Q: The target is the two-component hybrid sensor and regulator from Sandaracinus amylolyticus.

Target sequence: MQLEGITALVVDDHRDTLELAGMVLEWDGAHVLEAKSAEEALKLLDRNVVDVVVCDIYLPRLDGRAFVRELRRRHDQKREIPALAVSGDADPERVQLALDAGFDKFQAKPLDTDVLVEQVRRLVGR

Starting minibinder: SDEEKAALRKLLEEMKEEIEEAKENGEDVDELLEEARPDVAEIFPDPATVDAFLEAVGKKFAAQ

Predicted structure:
Amino acid sequence: MQLEGITALVVDDHRDTLELAGMVLEWDGAHVLEAKSAEEALKLLDRNVVDVVVCDIYLPRLDGRAFVRELRRRHDQKREIPALAVSGDADPERVQLALDAGFDKFQAKPLDTDVLVEQVRRLVGR
Amino acid sequence: SDEEKAALRKLLEEMKEEIEEAKENGEDVDELLEEARPDVAEIFPDPATVDAFLEAVGKKFAAQ
Repeated sequence: MQLEGITALVVDDHRDTLELAGMVLEWDGAHVLEAKSAEEALKLLDRNVVDVVVCDIYLPRLDGRAFVRELRRRHDQKREIPALAVSGDADPERVQLALDAGFDKFQAKPLDTDVLVEQVRRLVGR
Repeated sequence: SDEEKAALRKLLEEMKEEIEEAKENGEDVDELLEEARPDVAEIFPDPATVDAFLEAVGKKFAAQ
């Protein structure tokens, strides 16, 4: 399994995307933590080992760009956790804004599950 | 504890078994995947998510 021993945090307020992404990553051996909001995701980061984040840009209240800025502002090693942005809006300006906020990679919705696994694998150095 | 997650896992196990049998018997896996579409659509209301799920299952468990 390509992701054995990896803990992935998946952040999306849409249940369908959260479950699909989680299922696919689990198939390749990842342990998946799920959050429906950036606030919940930040709490999970405080309490858990997390090797990679997969985060929707458009979240209620605290959006994905604000989330990743908070992650990058940490004073511990978790600030370096690689982050994959996911969005239905693949406009190049929107992609660049996500990367500027601190995401390492971007994937458009609807999710291509092979691309998801490959991007996560590359982000965690596998 | 989501009944929908349990339903998804159960459907996935059934599809996995059916796909493995279809591969062994030389049957059309693509047809099998399309037969499952209504059941998947009961779990995922978004048609794009249904398409992504079926594509993922086919790639994971089926031969080309």

A: All structures and binding outcomes discussed here are computed predictions, not measurements.

Q: What happens when the binder takes the swaps F44E, F53W, A56G and K59L together?

A: They are expected to hurt, so the starting design remains the incumbent. In it, binder F44 lies against target D16, F53 against target L20 and M23, and A56 against target T113, while K59 forms a salt bridge with target D114. The mutant cannot be placed reliably on the target, so its contacts are unknown and no single swap can be blamed.

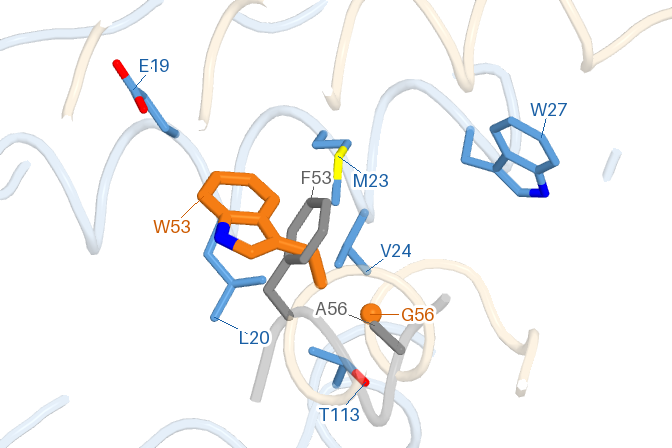
F53W and A56G near target L20, M23, W27 and T113, with old side chains in gray, new ones in orange and target residues in blue. Only one of the repeated predictions is pictured each time, with dashes for its possible hydrogen bonds; the text counts only contacts that most of the models share.

Q: How about E4R, K5N, F44Y and A52G?

A: Predicted affinity is lower, and the incumbent stays. The swaps replace both E4, which pairs with target R15, and K5, which pairs with target E34. Glycine might also loosen the binder's third helix, but with four changes and no dependable bound structure, the cause is open.

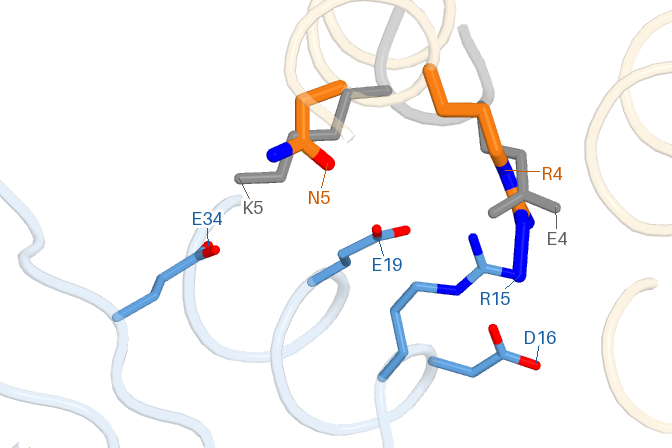
E4R and K5N with target R15, D16, E19 and E34.

Q: And K60L alone?

A: This mutant is expected to be a weaker binder and is dropped. K60, in the third helix, rests against target W27 and forms a salt bridge with target D28. Leucine cannot make that bridge and may be too greasy for the spot, though where the mutant sits is uncertain.

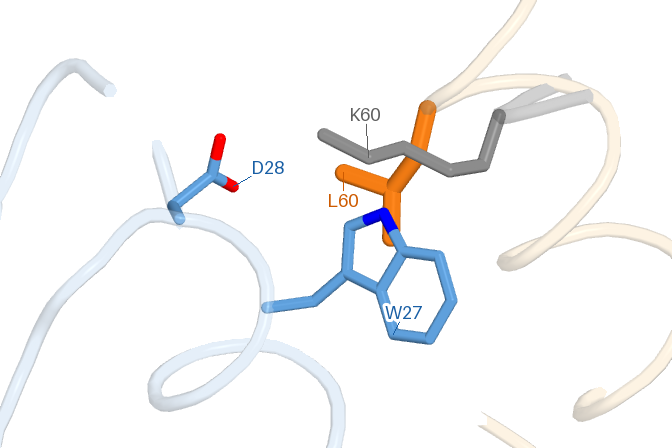
K60L beside target W27 and D28.

Q: What does P45D do, in the loop before the third helix?

A: The modelled interaction gets stronger, making this mutant the incumbent. Proline only grazes target R15 and D16. Aspartate forms a salt bridge with R15 and a backbone hydrogen bond to D16, which apparently outweigh having its negative charge close to D16. Binder D46 also gains a backbone hydrogen bond to that residue, and binder L8 takes over from L12 against target M23.

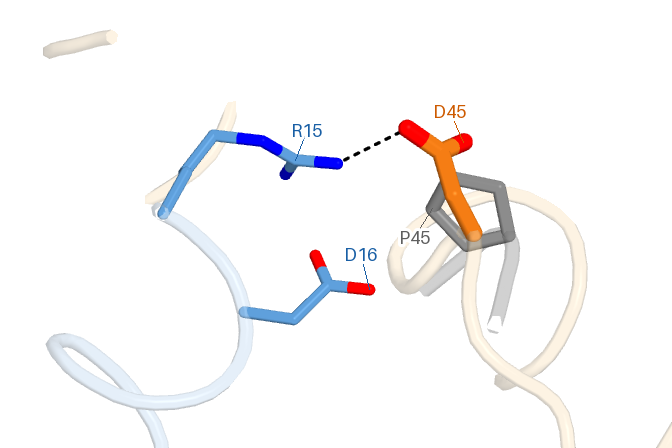
P45D beside target R15 and D16.

Q: What about L12F in the first helix?

A: It is predicted to be tolerated, with no real gain, so leucine stays. Both side chains lie against target W27. Binder F53 gains contact with that ring while binder F61 loses it, which suggests that the packing is merely redistributed.

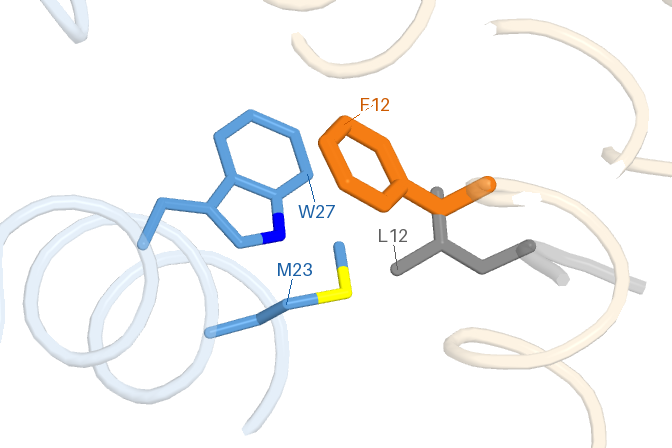
L12F with target M23 and W27.

Q: How does E4A fare?

A: Predicted affinity is essentially unchanged, and the swap is not kept. E4, early in the first helix, forms a salt bridge with target R15 but sits near the negative target E19. Alanine hardly reaches either, so losing an attraction and a repulsion together may cancel out.

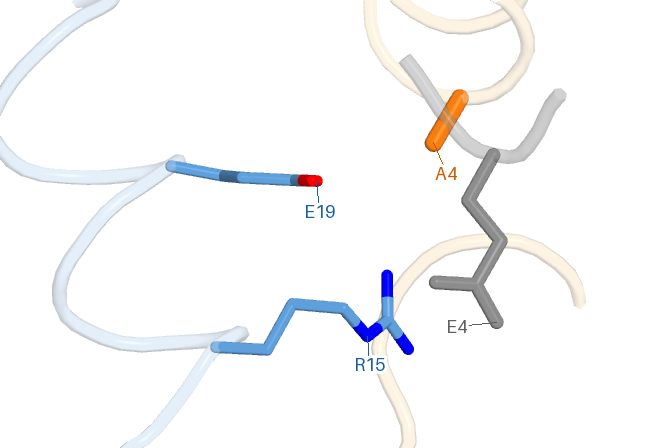
E4A with target R15 and E19.

Q: And T49V in the third helix?

A: That swap is expected to help, and it joins P45D in the incumbent. Both residues sit against target D16 and L20, but valine has a methyl in place of threonine's hydroxyl, plausibly a better neighbor for leucine. Binder D46 also settles against target H14 and D16.

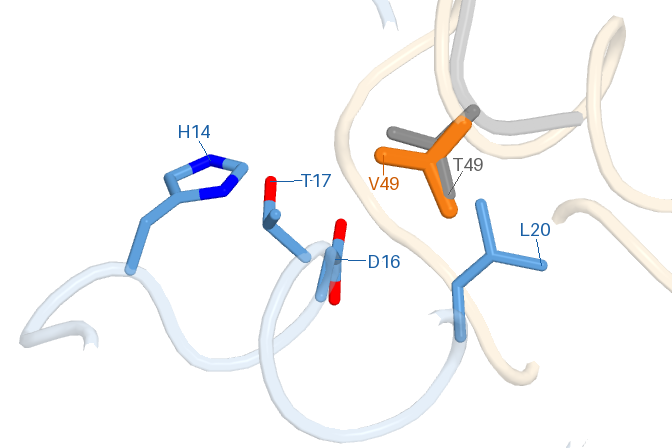
T49V among target H14, D16, T17 and L20.

Q: What comes of combining R9E, E14T and K60H?

A: The combination is predicted to be advantageous, and all three are carried forward. In the first helix, R9 only brushes target E26, and neither E9 nor either residue at position 14 holds a lasting contact. H60 stays against target W27 without the salt bridge to target D28, so that bridge seems dispensable. Binder S1, L8 and F53 lose contacts with target E19, M23 and L20, respectively. The contacts do not explain the gain.

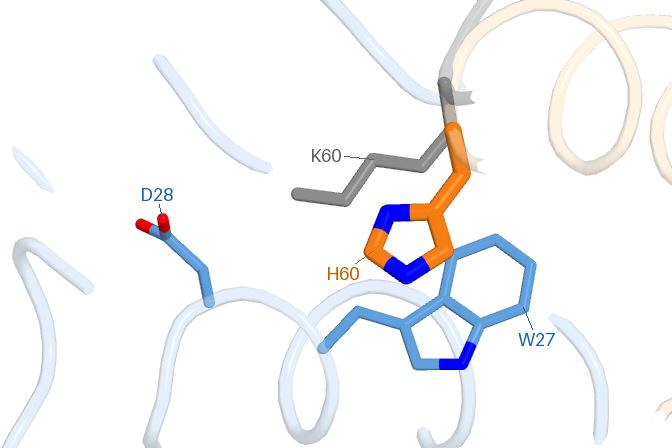
K60H beside target W27 and D28.

Q: What about K5Y, F44I, A48R and H60E?

A: The modelled interaction gets much weaker, and the incumbent stands. Y5 gives up lysine's salt bridge with target E34 for contact with target E19 and a hydrogen bond to target E26. I44 keeps target D16 but loses E19, and R48 scarcely meets target P110, where alanine fits closely. E60 still touches target W27, though an acid may be unwelcome near target D28. Binder E9 also comes near the like charge of target E26. Any of these could contribute.

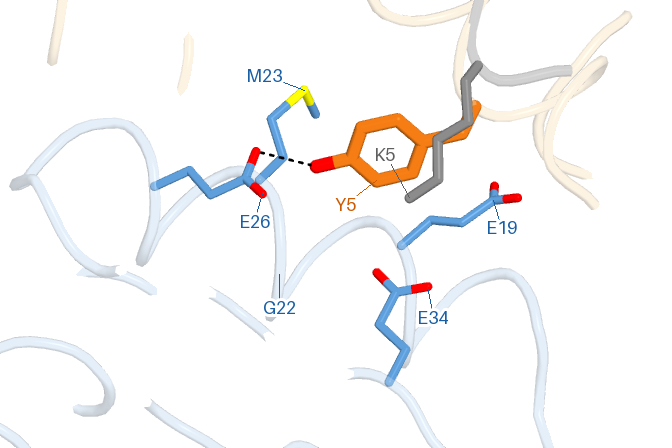
K5Y with target E19, M23, E26 and E34.

Q: What does F53S do on its own?

A: Predicted affinity is far lower, so phenylalanine stays. Its ring reaches from the third helix to target M23, whereas the small, polar serine only skims target L20. Binder L12 also loses target M23, and binder F61 loses target W27. New contacts elsewhere do not compensate, suggesting that F53 supports the surrounding hydrophobic packing.

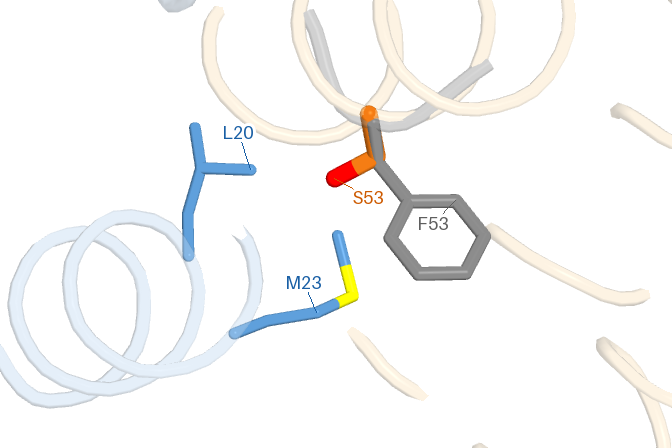
F53S beside target L20 and M23.

Q: And E4R, A6E, A48D and V57A together?

A: This mutant is expected to be a stronger binder and becomes the incumbent. Where E4 faces the like charge of target E19, R4 forms salt bridges with target D16 and E19, although it lies close to the positive target R15. E6 makes no lasting contact, and D48 keeps alanine's place against target P110. A57 largely loses valine's contact with target W27, and binder F61 also leaves that ring.

The new salt bridges are a plausible cause, but no mutant isolates them. E4R also appears in the unfavorable set with K5N, F44Y and A52G, so it does not guarantee a gain.

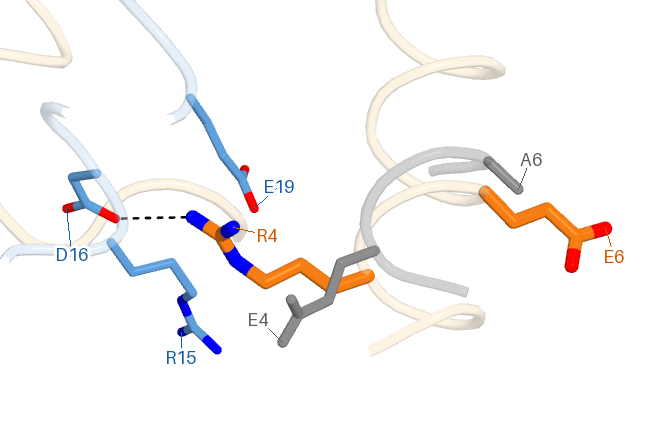
E4R and A6E with target R15, D16 and E19.

Q: What about D30P in the second helix?

A: The modelled interaction holds about level, and aspartate is retained. Neither residue has a persistent contact with the target. Proline often disrupts helices, but any such effect here does not show in the outcome.

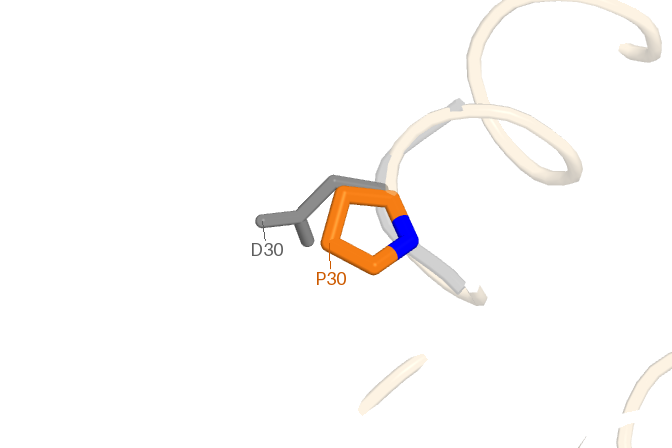
D30P, with no target residue near enough to be drawn.

Q: How do F44H, A56G and K59V fare?

A: They are predicted to be severely damaging and are discarded. The incumbent has F44 against target D16, A56 against target T113 and K59 paired with target D114. The mutant has no trustworthy placement. Valine cannot keep the charge pair, glycine may weaken the helix, and histidine is more polar than phenylalanine, but their shares cannot be separated.

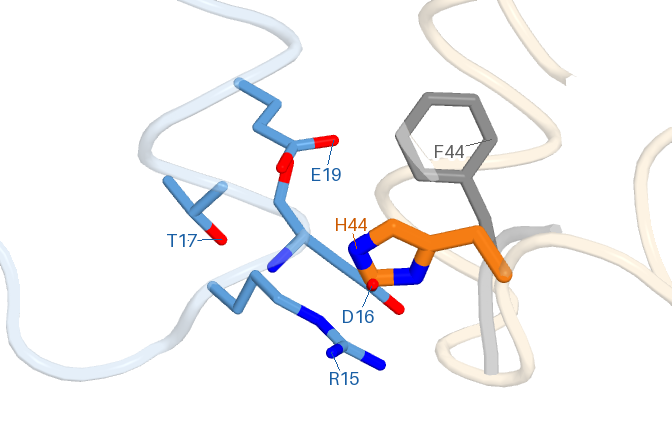
F44H, with the mutant overlaid on the incumbent's pose, near target R15, D16, T17 and E19.

Q: What if V49T puts the threonine back?

A: The reversal is expected to hurt, so valine stays. Threonine still meets target D16 and L20, but binder D46 loses its close fit against target H14 and D16. This mirrors T49V and supports the inference that valine helps seat the neighboring loop.

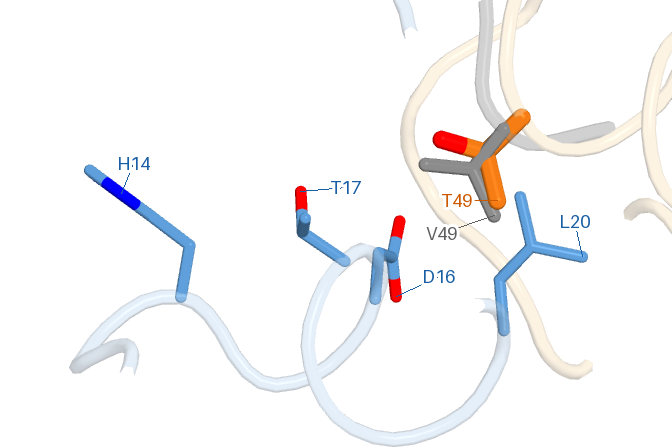
V49T among target H14, D16, T17 and L20.

Q: And K5H?

A: Predicted affinity is about the same, and lysine remains. In this incumbent, K5 has only a glancing contact with target E34, and histidine has no consistent partner. There seems to be little to lose here.

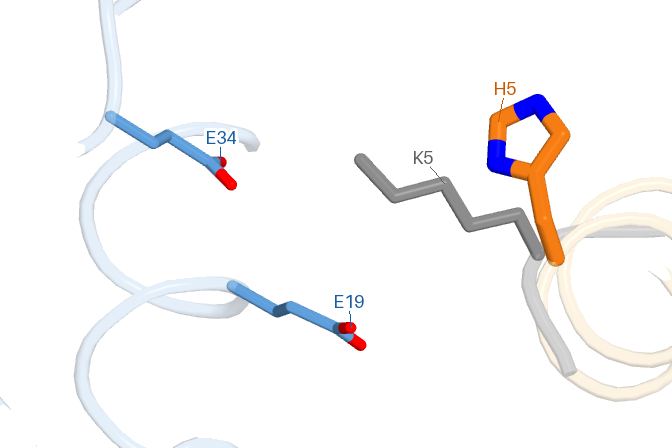
K5H with target E19 and E34.

Q: What does L12I do?

A: It is predicted to be tolerated but offers no advantage, so the incumbent is unchanged. Isoleucine lies against target M23 and W27 just as leucine does. Binder F53, A57 and F61 all gain contact with W27, a reminder that added contacts need not raise predicted affinity.

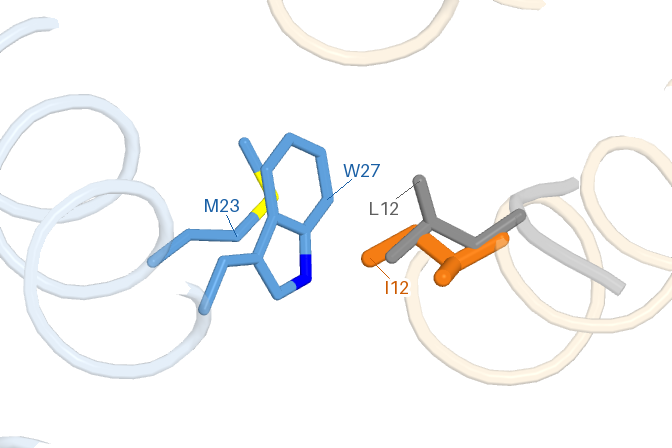
L12I beside target M23 and W27.

Q: Which design comes out best overall?

A: The incumbent carrying E4R, A6E, R9E, E14T, P45D, A48D, T49V, V57A and K60H. It is expected to be a far stronger binder than the starting design, and its interface is modelled with confidence.

Final sequence: SDERKEALEKLLETMKEEIEEAKENGEDVDELLEEARPDVAEIFDDPDVVDAFLEAAGKHFAAQ

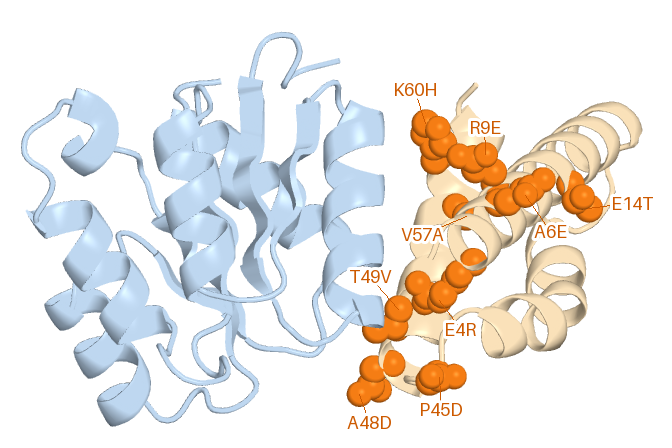
The whole final complex, with the target in pale blue, the binder in pale orange and side chains that differ from the start as orange spheres.

Q: So what does this target want from a binder?

A: The predictions favor hydrophobic cover for target L20, M23 and W27. On the binder, that means phenylalanine at 53, valine over threonine at 49, and a nonpolar residue at 12, where leucine, isoleucine and phenylalanine perform alike. In the loop, they favor aspartate over proline at 45, with binder D45 and D46 making backbone hydrogen bonds to target D16.

Other preferences rest on grouped swaps and are less certain: arginine at 4 for target D16 and E19, phenylalanine at 44 for target D16, alanine or aspartate at 48 for target P110, alanine at 56 for target T113, lysine at 59 for target D114, and histidine at 60 for target W27.

The predictions argue against serine at binder position 53 and leucine at 60. They also disfavor every combination that replaces F44 or puts glycine in the third helix, although neither change is seen alone.